# Side-chain swaps in a nanobody designed against a MafI family immunity protein

The target was a MafI family immunity protein from Xanthomonas.

Target sequence: MSIYMTTIKIISLIQKFSDRLNKILIEGVLDYVNNGEAKLAFEILCDHLSEYEINISSSEYNEAAELALQLGFEMKNPPFKYLEQLKNDGVTDLT

Starting nanobody, numbered sequentially along the chain: DVQLVESGGGLVQPGGSLRLSCAASGRTDSIEFQGWFRQAPGKEREFIGAIELSTPSIYYALSEYGRFTISRDNSKNTLYLQMNSLRPEDTAVYYCAALVVLDYSDHRLKLYWGQGTLVTVSS

Predicted structure:
């Protein structure tokens, strides 16, 4: 996958969380993309997801993991190591 | 800098077709990727598809399943989105975006957006 397609996927992933993260946080992350810092934007997005304990689907987790590997990150390192515990892809007793 | 101008939006009946255009101007020789997004009222902006100019390769979001076709006229620096079998849920503002390379060694890219063109699909 080309780095350009990776950048588009980062943008798409950020926008999927616009209803789950504070709009100011989303705008801040997108601003990094708009200024040529898409890799940093993705890293900050994942940090926000873990910090605010945002539920993510298995599909979203896999998307984030693929992006992390394509960008040269290691899933064992923060913030990526915390993403798996955010998955909510089964029946939940949460309201 | 790169400027993007979308056109071709409008009102269309369900099942109809529409072709959107995105004319790029300015430093267009540095564009490596040009694509389409859309934003329906009250929803997040979603990726539709894009063309990588150097290969070239065309990429689509899985949800579009062949109803939309991306093409480009390189002599006019114009990206097209052909939309067929339109449905009311396709109603959205359609945005063109371009990725311009700032630094090939660092993969630093700048993203440019057009102002959008409204597509309304209603019976």
């Amino acid at each position: 996958m080309s780095i350009y397609m990776t950048t588009i996927k980062i943008i798409s992933l950020i926008q999927k969380f616009s209803d789950r993260l504070n709009k100011i946080l989303i705008e801040g992350v997108l601003d990094y993309v708009n200024n040529g810092e898409a890799k940093l934007a993705f890293e900050i997005l994942c940090d926000h997801l873990s910090e605010y304990e945002i539920n993510i689907s298995s599909s979203e987790y896999n998307e984030a993991a693929e992006l992390a590997l394509q960008l040269g990150f290691e899933m064992k390192n923060p913030p990526f190591k915390y993403l798996e515990q955010l998955k909510n892809d089964g029946v939940t007793d949460l309201t | 800098d790169v400027q993007l101008v979308e056109s071709g939006g409008g009102l269309v009946q369900p099942g109809g077709s529409l072709r959107l255009s995105c004319a790029a101007s300015g430093r267009t020789d540095s564009i490596e990727f040009q694509g389409w997004f859309r934003q329906a009222p009250g929803k997040e902006r979603e990726f539709i598809g894009a063309i990588e100019l150097s290969t070239p390769s065309i990429y689509y979001a899985l949800s579009e399943y062949g109803r939309f076709t991306i093409s480009r006229d390189n002599s006019k620096n114009t990206l097209y989105l052909q939309m067929n079998s339109l449905r009311p849920e396709d109603t959205a503002v359609y945005y063109c975006a371009a990725l311009v390379v700032l630094d090939y060694s660092d993969h630093r890219l700048k993203l440019y957006w057009g102002q959008g063109t409204l597509v309304t699909v209603s019976s």

All structures and binding outcomes described here were predicted by computation, and none was measured.

## 1. F33D

The first swap replaced an aromatic ring in the binder's CDR1 with a short, acidic side chain. The starting design, which served as the reference, had no reliable placement on the target, so F33 had no assignable contacts. Predicted binding was weaker. The variant could not be placed either, leaving no contacts to explain the result, and F33 was kept.

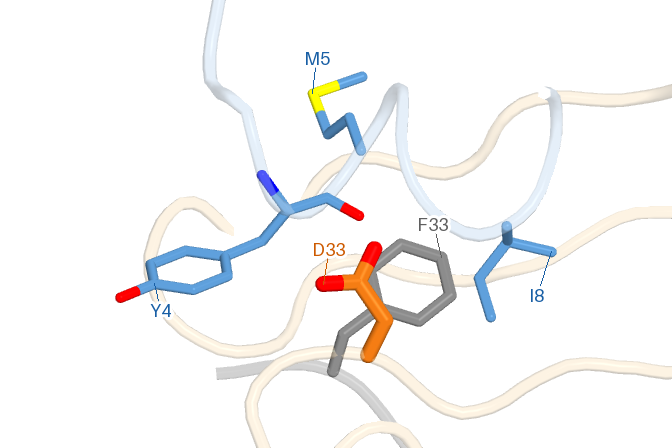
F33D near target Y4, M5 and I8, with the old side chain in gray, the new one in orange and target residues in blue. The close-ups each come from a single predicted structure, whose polar contacts are dashed; the discussion ignores those that don't recur across predictions.

## 2. K110H

In CDR3, K110, whose partners were likewise unknown, became histidine. Predicted binding was essentially unchanged. The binding mode remained uncertain, so the variant said little about this position, and the lysine stayed.

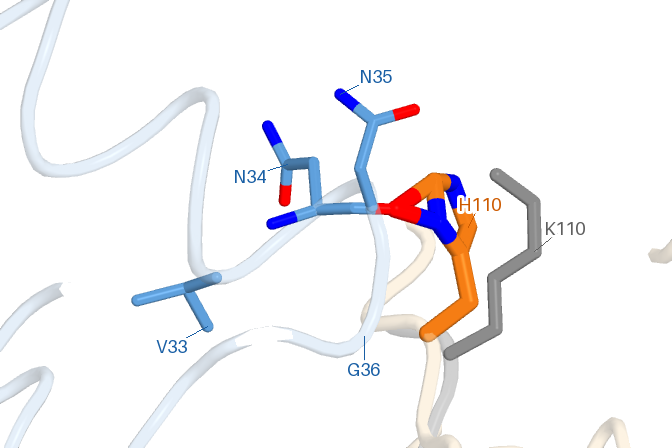
K110H beside target V33, N34, N35 and G36.

## 3. D106T

Threonine removed the negative charge of D106, another CDR3 residue without defined contacts. The swap was predicted to be harmless. It brought no clear gain and no settled pose, and was not carried forward.

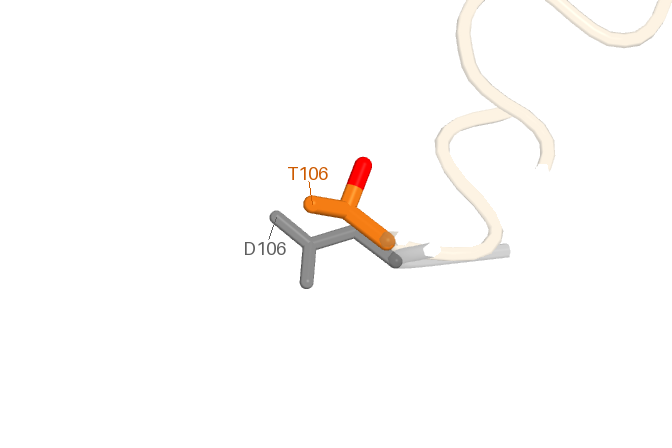
D106T, with no target residue close enough to be drawn.

## 4. L109V

L109 in CDR3, also without known partners, was shortened to valine. Predicted affinity rose, and this variant became the reference.

The binder now adopted a well-defined pose. V109 packed against target Y4, V33 and N34, and its backbone formed a hydrogen bond with the backbone of N34. Valine is compact and favors an extended main chain, which may have let the loop lie close enough to pair with the target.

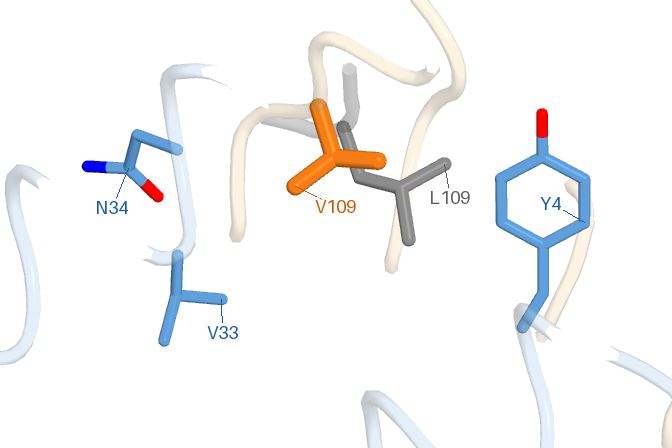
L109V among target Y4, V33 and N34, with the old binder laid onto the new pose.

## 5. Y59R+V101I+L111G

Three nonpolar contacts were altered together. Y59 in CDR2 had rested on target M1 and M5, while V101 and L111 in CDR3 had touched target Y4 and I11, respectively. The predicted effect was negative, and the variant was dropped. It had no dependable pose. A new charge beside the methionines or the loss of the leucine side chain could have been responsible, but the effects could not be separated.

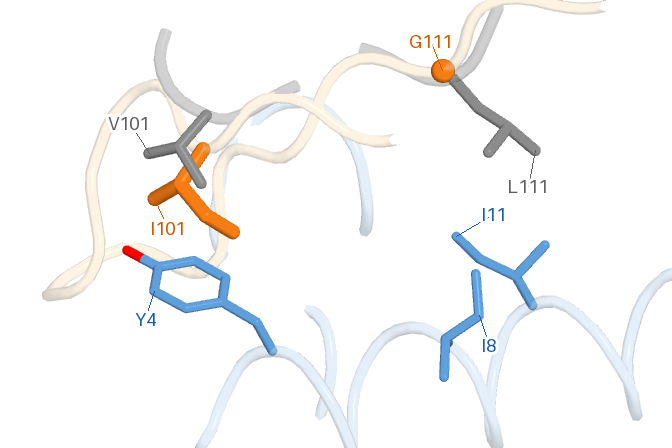
V101I and L111G near target Y4, I8 and I11, with the variant laid onto the earlier design's pose.

## 6. F33R+E52K+R108K

In the reference, F33 covered target Y4, M5 and I8, E52 in CDR2 hydrogen-bonded to target S2, and R108 in CDR3 lay against target N35. With all three swapped, predicted binding was much weaker, and the reference stood. The defined pose was lost, perhaps because positions 33 and 52 brought positive charge toward a largely nonpolar helix face, although no single swap could be blamed.

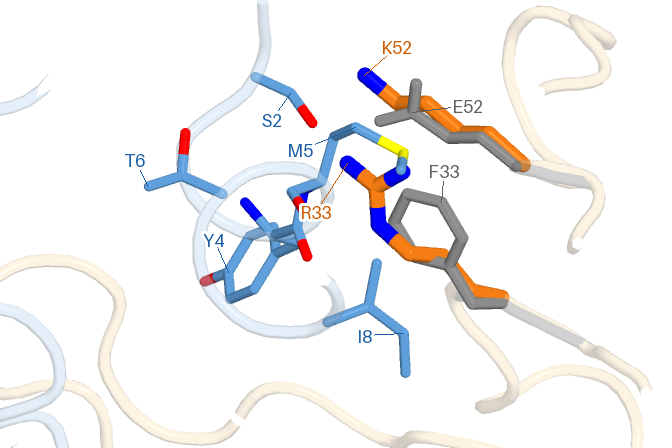
F33R and E52K near target S2, Y4, M5 and I8, with the variant laid onto the earlier design's pose.

## 7. F33K

Here F33 alone was changed, placing lysine where the ring had met target Y4, M5 and I8. Predicted affinity fell sharply, so F33 was retained. This one swap was enough to leave the binder without a reliable pose. Burying a charge without a partner is costly, and lysine probably also lacked the broad surface needed to cover this patch.

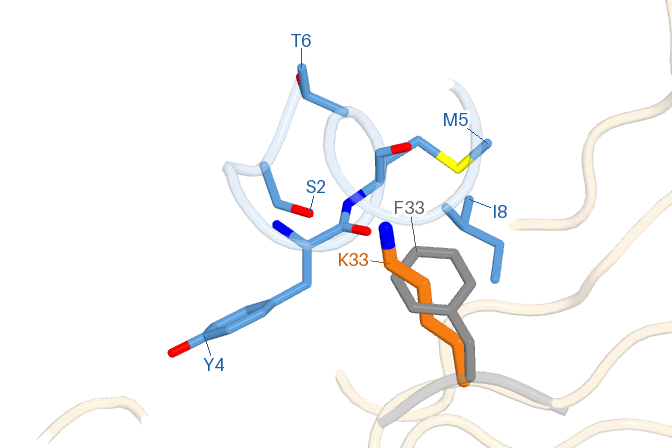
F33K near target Y4, M5 and I8, with the variant laid onto the earlier design's pose.

## 8. D106L

Binder D106, which only grazed target N35 and G36, became leucine. The predicted effect was about neutral, and the reference was kept. Leucine made the same marginal contacts, while framework W113 gained one with target Q15. Position 106 seemed too peripheral for the choice between an acidic and a nonpolar side chain to matter much.

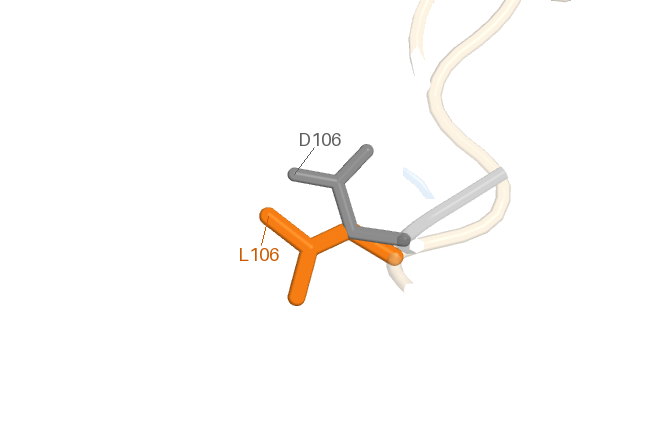
D106L, with no target residue within drawing distance.

## 9. E32R+F33Y+D106E

In CDR1, E32 had leaned on target Y4, and F33 on Y4, M5 and I8. D106 in CDR3 had hardly reached target N35 and G36. The combination was predicted to be very harmful and was discarded. No trustworthy pose remained. The charge reversal at 32 and the added hydroxyl at 33 were both plausible causes, but neither was tested alone.

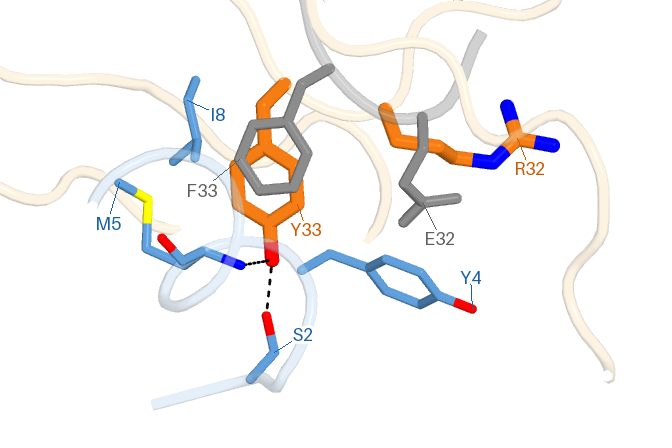
F33Y and E32R beside target S2, Y4, M5 and I8.

## 10. H107E

Glutamate replaced H107, a CDR3 residue that touched target I3 and hydrogen-bonded to Y4. Predicted binding improved, making this the new reference.

The pose shifted. E107 stayed against I3 without the hydrogen bond, and binder R108 exchanged its contact with target N35 for a salt bridge to E37. Binder E52 now packed against target Y4. Framework E44 moved from target K16 to Q15 and escaped the like charge of target E60. The gain therefore probably came from better charge pairing across the interface more than from the glutamate's own contact.

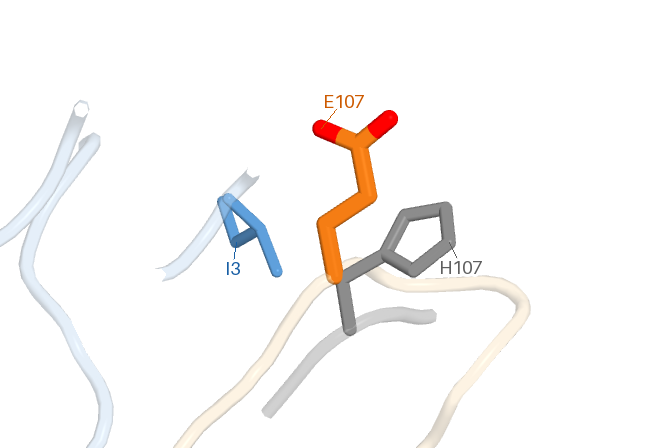
H107E beside target I3, with the old binder laid onto the new pose.

## 11. E32G

This swap removed the side chain of binder E32, which had rested against target Y4. The predicted effect was positive, and G32 was carried forward. Glycine only brushed Y4, while binder E44 gained packing and a hydrogen bond with target S18. Less contact can be useful: glycine may have given the tyrosine room, or allowed CDR1 a more favorable backbone shape.

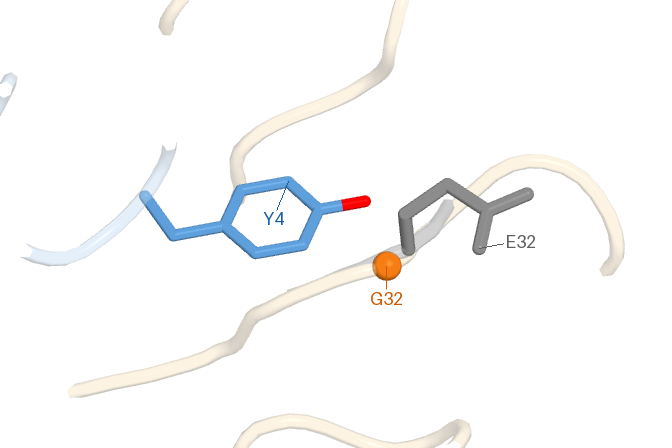
E32G next to target Y4.

## 12. V101L+R108K+K110H

Within CDR3, V101 had packed against target Y4, R108 had paired with target E37, and K110 had hydrogen-bonded to target N35. Predicted binding was reduced, and none of the swaps was kept.

K108 preserved the salt bridge, but L101 scarcely touched Y4, and H110 lay against target N35 and G36 without the hydrogen bond. Binder E44 also left target S18. Any of these losses could have contributed.

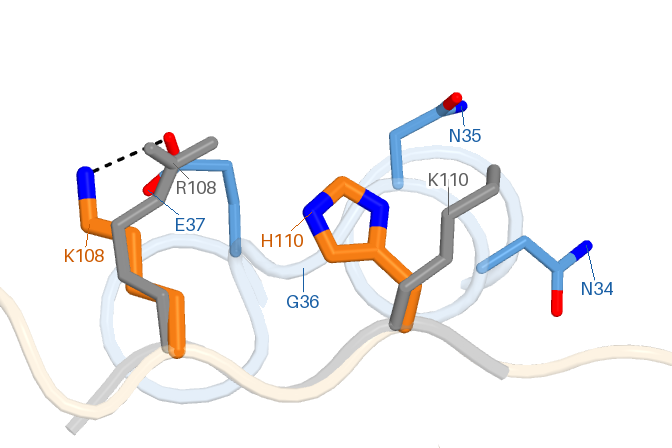
R108K and K110H along target N34, N35, G36 and E37.

## 13. G32V

Binder G32, in only faint contact with target Y4, became valine. Predicted affinity fell steeply, and glycine stayed. V32 did pack against Y4, but binder E52 lost its contact with that ring, and binder E44 lost target S18. Since both glutamate and valine fared worse than glycine, the position seemed to need space or backbone freedom more than extra packing.

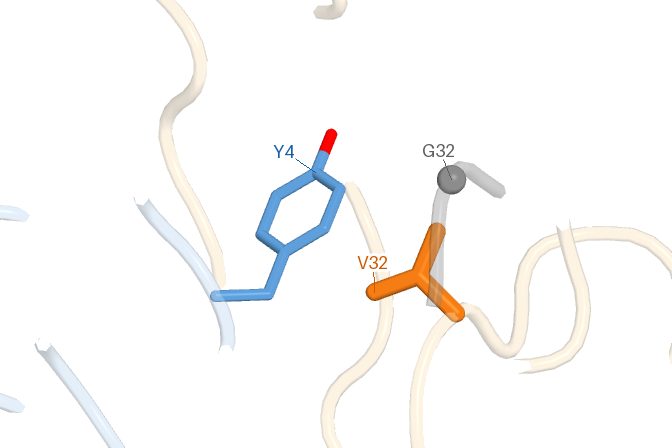
G32V next to target Y4.

## 14. F33V+V101L+V109L

Three nonpolar binder residues were resized. F33 had contacted target Y4, M5 and I8, V101 had met Y4, and V109 by now sat on I3 and Y4. Together the swaps were predicted to be harmful, and they were set aside.

V33 no longer reached M5, and L101 made little contact with Y4. L109 added packing against target T7 and a backbone hydrogen bond to target G36. These and other new contacts apparently did not make up for the altered fit around the helix.

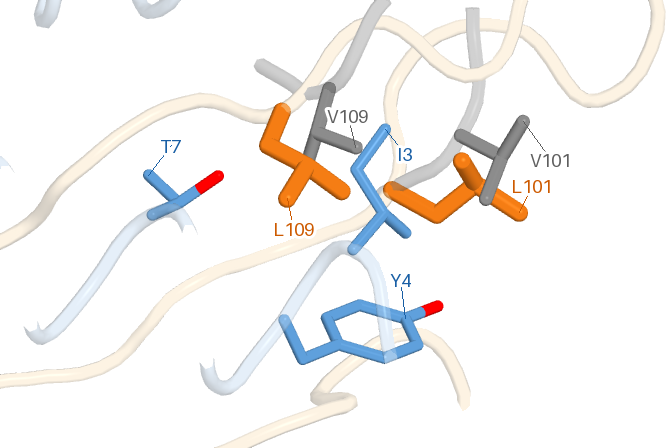
V109L and V101L near target I3, Y4 and T7.

## 15. K110R

Arginine kept the positive charge of binder K110, the hydrogen-bond partner of target N35. Predicted binding was weaker, so the lysine remained. R110 merely skirted target N34, N35 and G36, and binder E44 parted from target S18. The missing bond to N35 suggested that the size and geometry of the donor mattered here, beyond its charge.

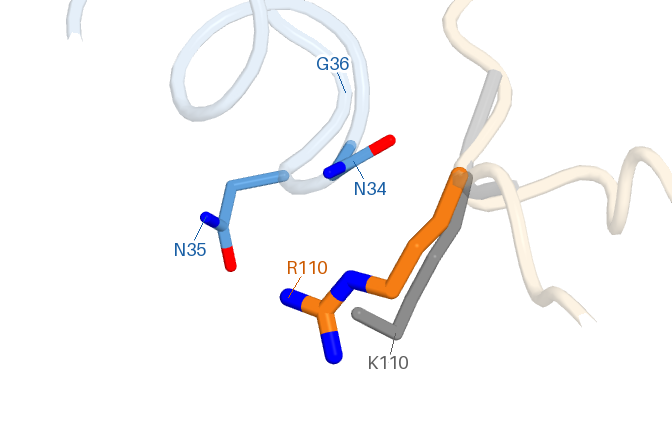
K110R beside target N34, N35 and G36.

## 16. F33V

Valine was next tried alone in place of binder F33, on target Y4, M5 and I8. Predicted affinity fell, and the reference held.

V33 touched all three residues, and a few contacts formed nearby, but framework F37 lost target I8 and E44 lost target S18. The smaller side chain may have forced the surrounding surface to settle differently. Unlike lysine, valine preserved a defined pose, consistent with a site that preferred nonpolar groups and was best filled by phenylalanine.

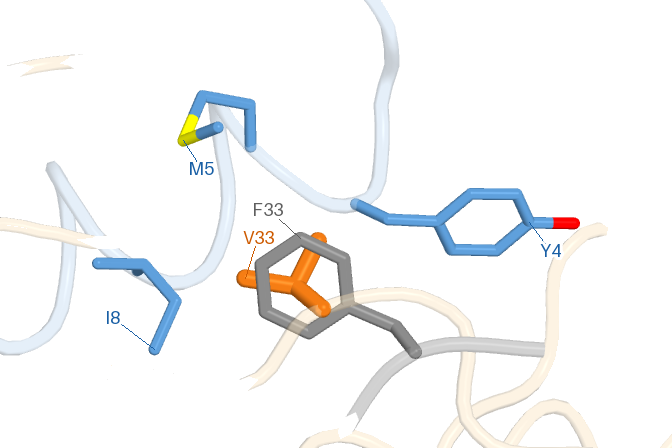
F33V against target Y4, M5 and I8.

## 17. V109M

Binder V109, seated on target I3 and Y4, was exchanged for the longer, more flexible methionine. The predicted effect was strongly negative, and valine was retained. M109 kept both partners, but the hydrogen bonds from binder K110 to target N35 and from binder E44 to target S18 disappeared. As with the original leucine, a larger side chain probably hindered the close seating of CDR3.

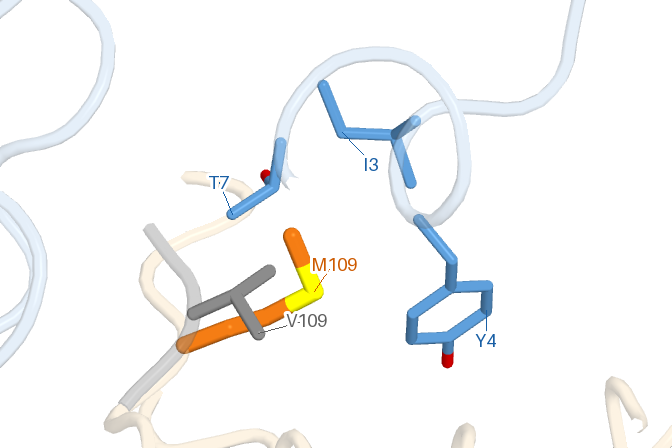
V109M near target I3, Y4 and T7.

## 18. L99F+D103S+E107H

In CDR3, L99 had touched target Y4, D103 had no consistent partner, and E107 had rested on target I3. Predicted binding was stronger, and all three swaps entered the reference.

F99 spread across target Y4, T7 and I8, S103 lightly touched I3, and the restored H107 now met target L71. Binder V101 and Y104 gained packing against I3, although V109 lost Y4. Fuller coverage of the helix by the new ring was a plausible explanation, but no variant isolated its contribution.

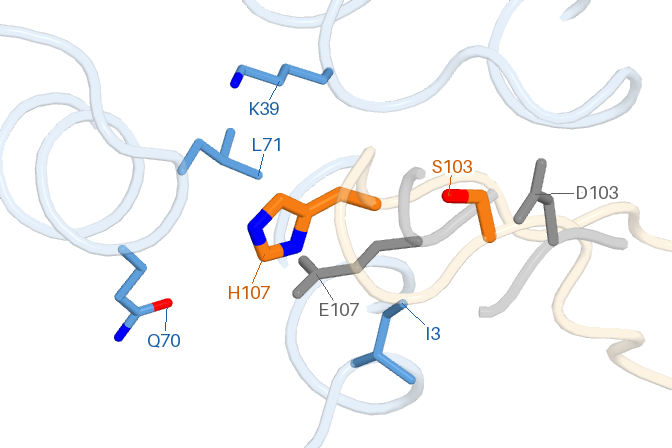
E107H and D103S with target I3, K39, Q70 and L71.

## 19. L111H

Histidine replaced L111 in CDR3, which in this reference packed against target N34 and shared a backbone hydrogen bond with it. Predicted binding was greatly reduced, and the swap was rejected.

H111 touched target V33 and N34 and still hydrogen-bonded to N34, but no longer backbone to backbone. Binder K110 and W113 lost their hydrogen bonds to target N35 and N34, respectively. The polar ring seemed to have disturbed the alignment of the whole segment.

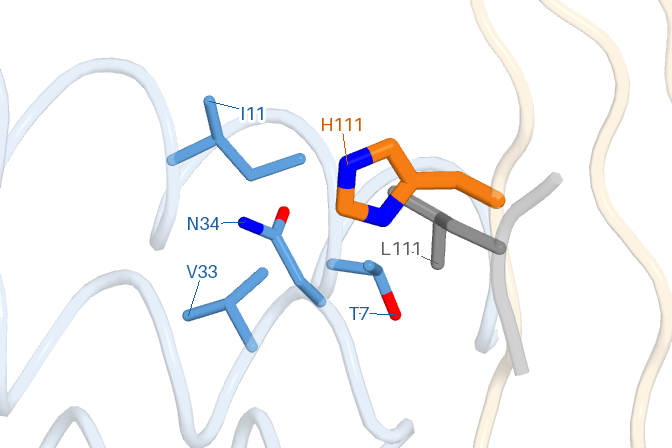
L111H among target T7, I11, V33 and N34.

## The final design and what the target favors

Variant 18 was the best overall, with far stronger predicted binding than the start and a confidently modelled interface. Its net changes were E32G+L99F+D103S+L109V.

Final sequence: DVQLVESGGGLVQPGGSLRLSCAASGRTDSIGFQGWFRQAPGKEREFIGAIELSTPSIYYALSEYGRFTISRDNSKNTLYLQMNSLRPEDTAVYYCAAFVVLSYSDHRVKLYWGQGTLVTVSS

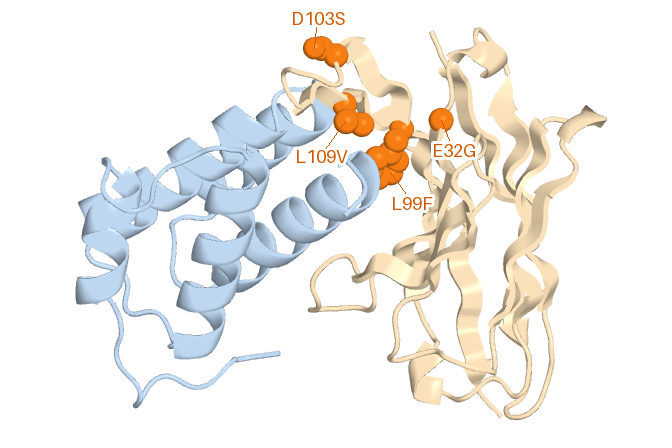
The final complex, with the target in pale blue, the binder in pale orange and side chains that differ from the start as orange spheres.

The predictions favor a binder that covers the target's helical patch of I3, Y4, M5, T7 and I8 with mostly aromatic and nonpolar side chains. In the final design these came from F33, F37, F47, Y59, F99, V101, Y104 and V109. Single swaps gave the clearest support for phenylalanine at 33, compact valine at 109 and glycine at 32.

They also favor a precise polar fit beside that patch. The binder's L111 backbone and W113 hydrogen-bonded to target N34, K110 did so to target N35, and R108 formed a salt bridge with target E37. Lysine at 110 and leucine at 111 are preferred, and a positive charge at 108 suits its acidic partner. Position 106 tolerated both single swaps tried.

The predictions argue against a charged or smaller residue at binder position 33, a side chain at 32, a longer one at 109, arginine at 110 and histidine at 111. A swap that keeps or adds contacts of its own can still lower predicted affinity, so its effect on the rest of the interface deserves equal attention.